The target is creatinine amidohydrolase from Alphaproteobacteria.

Target sequence: MTNKQRRVWWGDFKAADFASIDPEATIAVIPVAAIEQHGPHLPVSTDLTIMEGILAEVFAQLPENLDARFLPIQAVGKSDEHIHAPGTLSLPANMLVDAWTELGASIARAGIRKFVFVTSHGGNEEVMGIVSRELRVRFGAMSVRSSWGRFGHPDDLYPAREIQLGIHGGDVETSLMLHFRPELVDMAKAQDFTSSFERAESAFDQLRSHGPHGFSWIASDLNPHGVVGNAAVATAEKGRLTATLQAKGFVRLLQDIRKARLADWIV

Starting nanobody, numbered sequentially rather than by an antibody scheme: QLQLVESGGGLVQAGGSMRLSCAASGFIGGVIMGWHRQAPGKQRELVAKIANEGTNYDDSVKGRFTISRDNTKNTVYLQMNSLKVEDTAVYYCAANVVRYYGTERYWGQGTQVTVSS

All structures and outcomes here are computational predictions, and none has been confirmed by experiment.

## Trial 1: T103→V

Problem: In the binder's CDR3 loop, T103 hydrogen-bonds to target W9. Would you expect T103→V to help the binder engage?

Solution: No, it is predicted to hinder engagement, so the starting design remains the baseline. The variant has no reliable pose. Valine resembles threonine in shape but lacks its hydroxyl, which suggests that the bond to W9 matters.

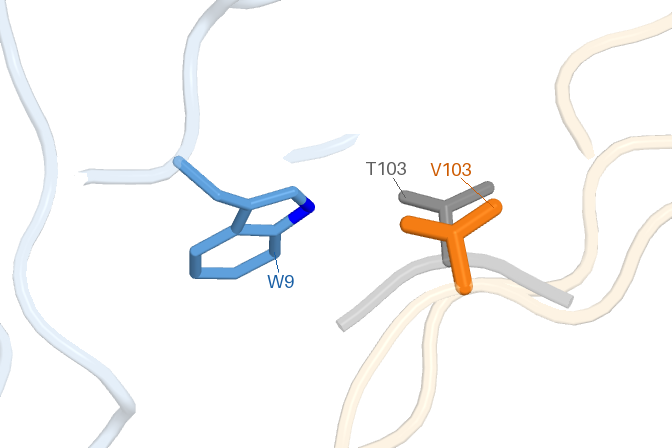
T103→V laid onto the baseline pose beside target W9, with the old side chain gray, the new one orange and the target blue. Only one of the repeated predictions is pictured each time, with dashes for its possible hydrogen bonds; only those that persist from model to model count as bonds in the text.

## Trial 2: G29→T/Y100→F

Problem: G29 in CDR1 grazes target H179 and F180. Y100 in CDR3 rests against target I73, and its backbone hydrogen-bonds to target E52 and I73. Does G29→T/Y100→F outperform the baseline at binding?

Solution: No, it underperforms in the prediction and cannot be placed with confidence. Either giving position 29 a side chain or removing the tyrosine hydroxyl could be responsible.

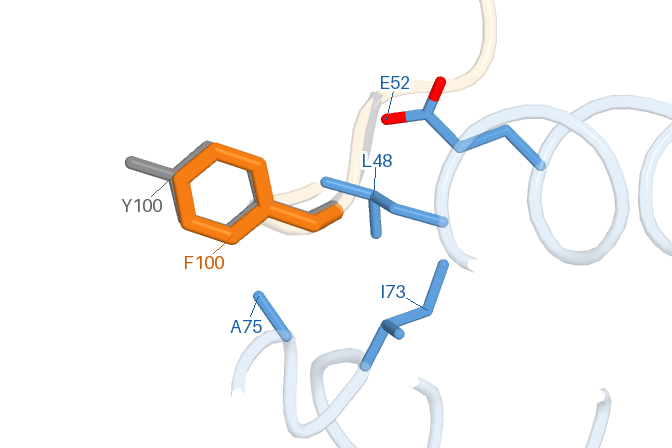
Y100→F with target L48, E52, I73 and A75.

## Trial 3: E104→L

Problem: E104 in CDR3 makes no lasting contact with the target. Briefly, what does E104→L do to binding?

Solution: It impairs predicted binding, leaving no dependable pose. The contacts do not explain why.

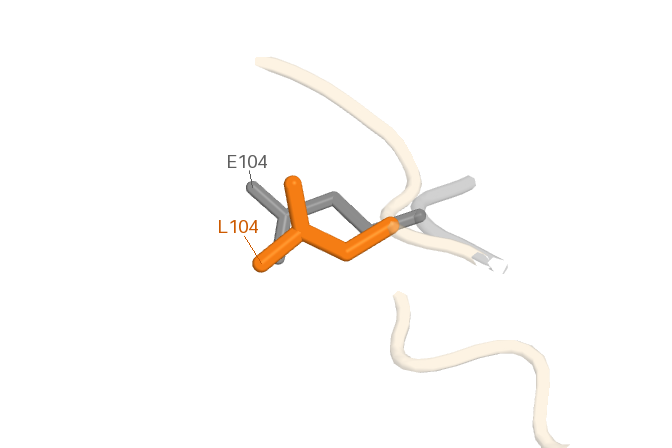
E104→L laid onto the baseline pose, with no target residue near enough to draw.

## Trial 4: G29→L

Problem: Binder G29 lies just within reach of target H179 and F180. How would you rate G29→L: helpful, harmful or neutral?

Solution: It is predicted to hurt, and the binder's placement becomes uncertain. CDR1 may need glycine's small size or backbone freedom, which would also fit trial 2.

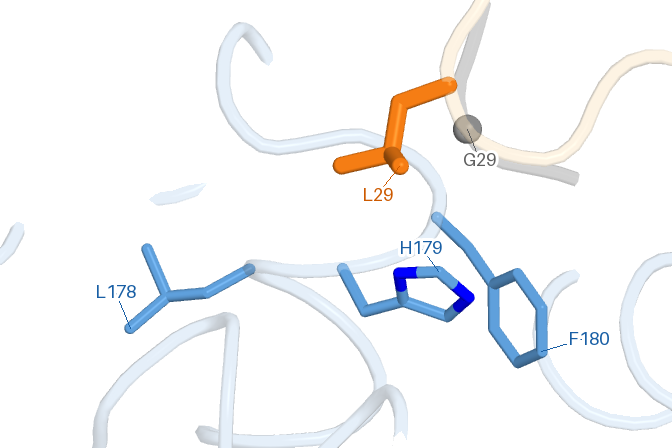
G29→L with target L178, H179 and F180.

## Trial 5: F27→Y/N52→G

Problem: F27 in CDR1 lies against target H179, F180 and P182. N52 in CDR2 leans on target R240 and hydrogen-bonds to its backbone, to target T244 and, through its own backbone, to target E57. Does F27→Y/N52→G weaken or strengthen binding?

Solution: It greatly strengthens predicted binding and becomes the baseline. Y27 keeps the ring's packing and adds a hydrogen bond to the backbone of H179. G52 only brushes E57, while binder K49 now meets target A60. The added hydroxyl may anchor CDR1, and glycine may let CDR2 settle differently, but neither substitution is tested alone.

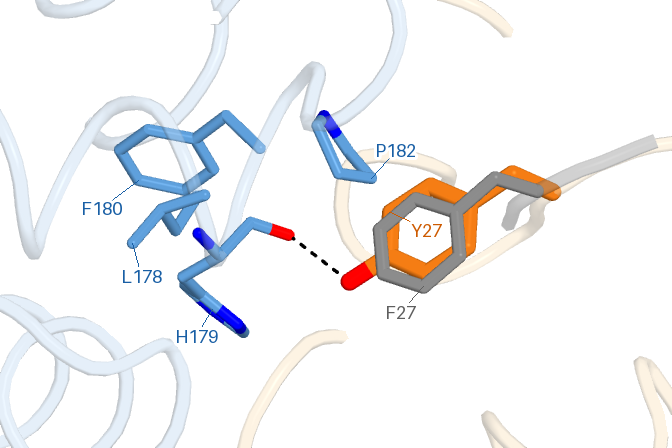
F27→Y with target L178, H179, F180 and P182.

## Trial 6: R99→N

Problem: R99 in CDR3 sits near target R181, another positive charge. Would you expect R99→N to help engagement?

Solution: No, it is predicted to hinder engagement severely, and no convincing pose emerges. Removing a repulsion ought to help, so the contacts cannot account for this result.

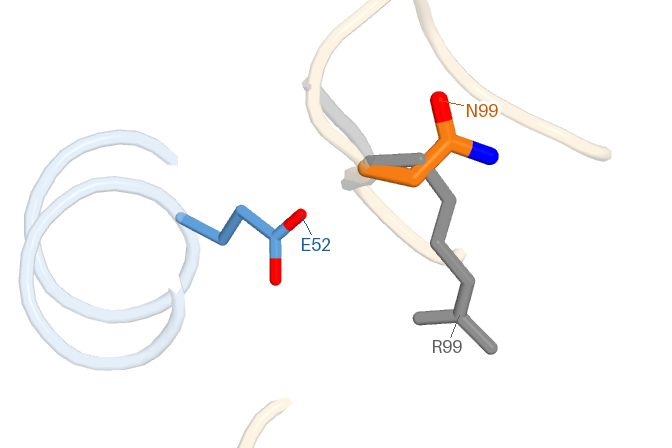
R99→N with target E52.

## Trial 7: Y27→F/G54→A

Problem: Binder Y27 hydrogen-bonds to target H179 and packs against H179, F180 and P182. G54 in CDR2 skims target A60 and Q61. Does Y27→F/G54→A outperform the baseline?

Solution: No, they are predicted to perform alike, and the baseline stands. F27 retains only its contact with P182, while A54 nestles against A60 and Q61. A loss in one loop may cancel a gain in the other.

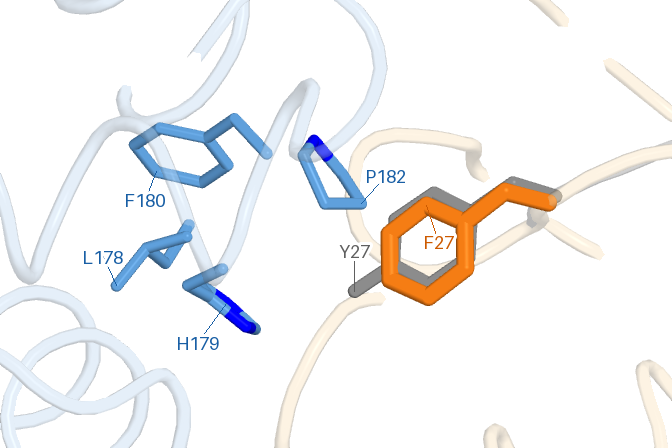
Y27→F with target L178, H179, F180 and P182.

## Trial 8: E53→D/N96→D

Problem: E53 in CDR2 forms a salt bridge with target R240 and rests on target T244. N96 in CDR3 lightly touches target Q5. In brief, how does E53→D/N96→D affect binding?

Solution: It improves computed binding, and both substitutions join the baseline. D53 keeps the salt bridge and packing and adds a hydrogen bond to T244. Binder K49 gains a hydrogen bond to the backbone of target F59, while D96 has no stable contact. The shorter acid at 53 plausibly fits better, though its contribution is not isolated.

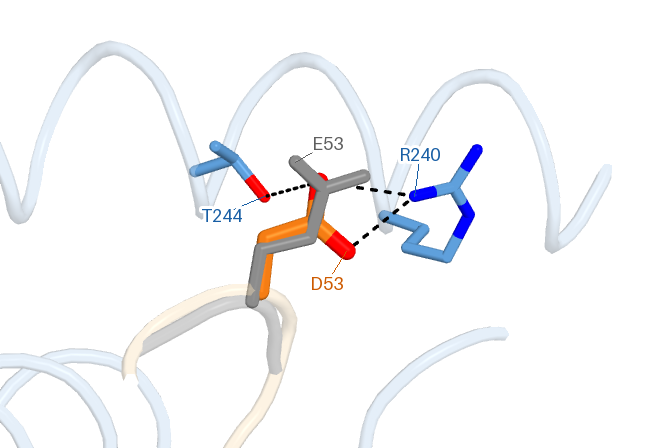
E53→D with target R240 and T244.

## Trial 9: Y100→V/G102→F

Problem: Binder Y100 packs against target I73 and makes backbone hydrogen bonds to target E52 and I73. Also in CDR3, G102 grazes target W9. Does Y100→V/G102→F help, hurt or make no difference?

Solution: It hurts modelled binding and is dropped. V100 preserves those contacts and reaches target L48, binder Y101 meets target P72, and F102 still only grazes W9. The added contacts may not make up for losing the ring at 100 or the flexibility at 102.

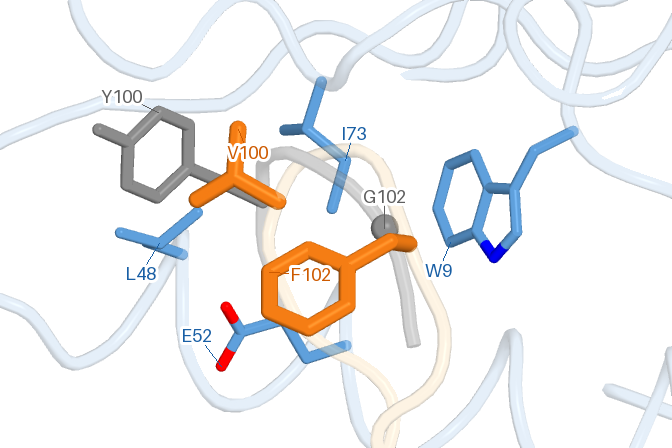
Y100→V/G102→F with target W9, L48, E52 and I73.

## Trial 10: G52→K

Problem: Binder G52 makes only faint contact with target E57. Does G52→K weaken or strengthen binding?

Solution: It sharply weakens predicted binding, with no trustworthy pose. Lysine could in principle pair with E57, but it may crowd this part of CDR2 or be repelled by target R240.

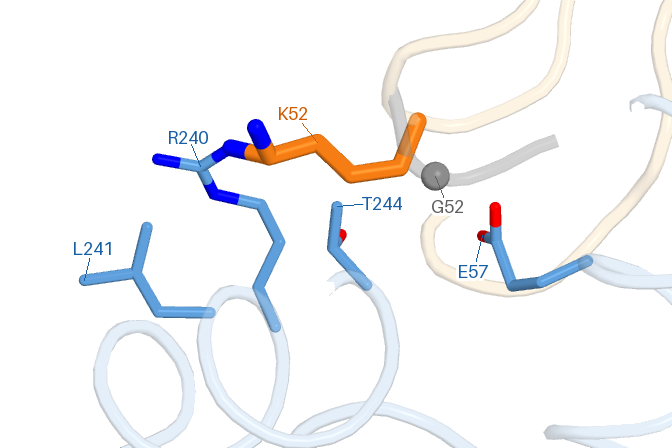
G52→K with target E57, R240, L241 and T244.

## Trial 11: Y100→I

Problem: Binder Y100 lies on target I73, with its backbone bonded to target E52 and I73. Would you expect Y100→I to help engagement?

Solution: No, it is expected to hinder it. I100 keeps its packing and backbone bond with I73 and reaches target L48, but loses the bond to E52. Binder R99 also no longer sits near target R181. Isoleucine, like valine, branches close to the backbone and may support this loop's shape less well than tyrosine.

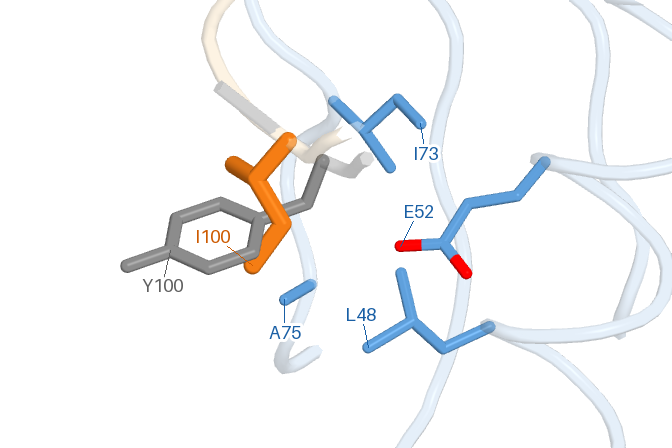
Y100→I with target L48, E52, I73 and A75.

## Trial 12: G29→L/G102→V

Problem: Binder G29 brushes target H179, and binder G102 brushes target W9. Does G29→L/G102→V outperform the baseline?

Solution: No, it is predicted to underperform by a wide margin and has no clear pose. G29→L was unfavorable alone in trial 4, so it probably contributes. Valine may also restrict CDR3, but its share is unknown.

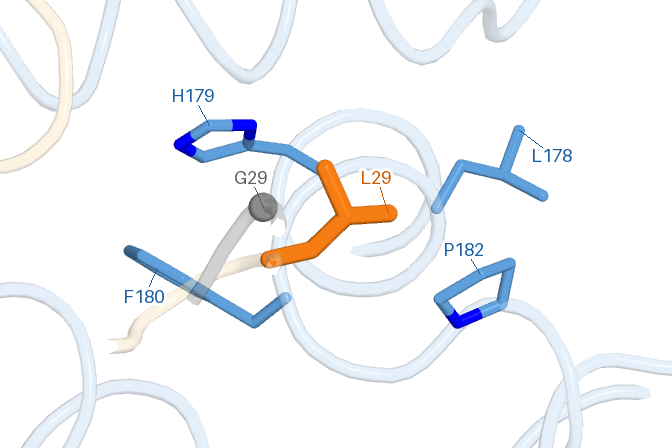
G29→L with target L178, H179, F180 and P182.

## Trial 13: G54→P/R105→E

Problem: Binder G54 skims target A60 and Q61, while R105 in CDR3 hydrogen-bonds to target Q5. Briefly, what does G54→P/R105→E do to binding?

Solution: It has essentially no predicted effect, and the baseline is kept. Neither new residue holds a target contact. The backbone of binder G52 gains hydrogen bonds to target E57 and R240. Meanwhile, target F59 loses its packing with binder I32 and its bond to binder K49, and binder A51 leaves E57. These shifts may balance out.

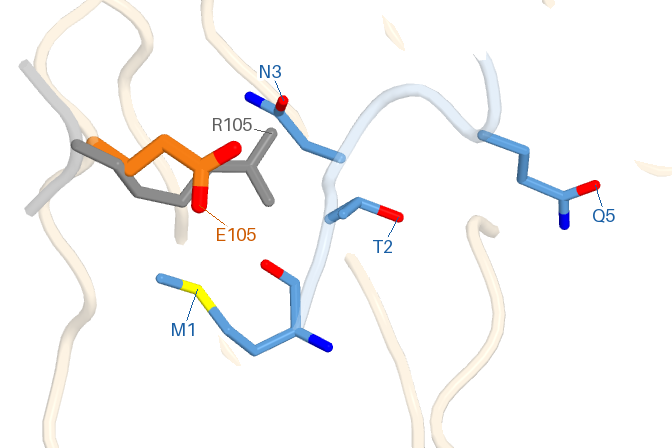
R105→E with target M1, T2, N3 and Q5.

## Trial 14: G54→A

Problem: Binder G54 has only glancing contact with target A60 and Q61. Does G54→A alone weaken or strengthen binding?

Solution: It strengthens predicted binding and is carried forward. A54 rests against Q61, its methyl group probably filling a small gap beside the target helix. This fits the idea that Y27→F masked a gain in trial 7, although the baseline has since changed.

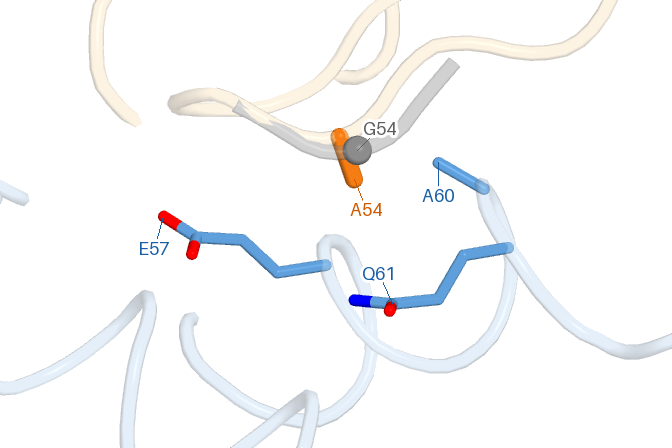
G54→A with target E57, A60 and Q61.

## What this target wants

The best design carries F27→Y/N52→G/E53→D/G54→A/N96→D and is predicted to bind far better than the start, with a confidently modelled interface.

Final sequence: QLQLVESGGGLVQAGGSMRLSCAASGYIGGVIMGWHRQAPGKQRELVAKIAGDATNYDDSVKGRFTISRDNTKNTVYLQMNSLKVEDTAVYYCAADVVRYYGTERYWGQGTQVTVSS

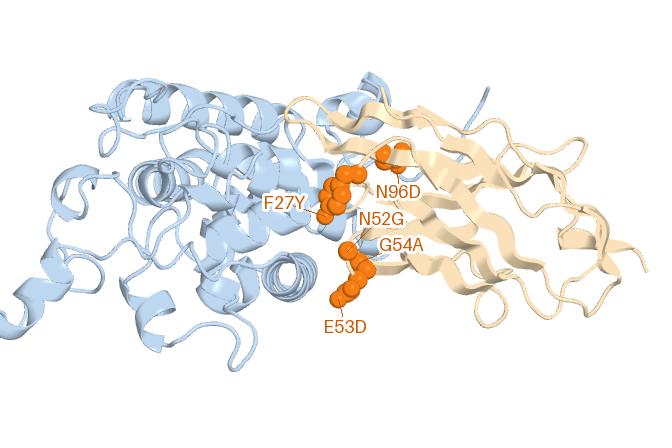
The final complex, with the target pale blue, the binder pale orange and the side chains that differ from the start as orange spheres.

In CDR1, the predictions favor tyrosine at 27, whose ring covers target H179, F180 and P182 and whose hydroxyl can reach the backbone. Binder I32 adds hydrophobic packing against target A56 and F59.

In CDR2, they favor compact residues: glycine at 52, aspartate at 53 facing target R240 and T244, and alanine at 54 against target Q61. Only the alanine's benefit is shown in isolation. Binder K49 supports this patch by contacting target F59 and A60.

In CDR3, they favor keeping R99, tyrosine at 100 against target I73, and the hydroxyl of T103 for target W9. Binder V98, never varied, supplies nonpolar packing against target W9, E52, A56 and F59.

The predictions argue against bulk at binder position 29, lysine at 52, branched aliphatic residues at 100 and leucine at 104. Enlarging binder G102 also looks risky, though it is only tried alongside other substitutions.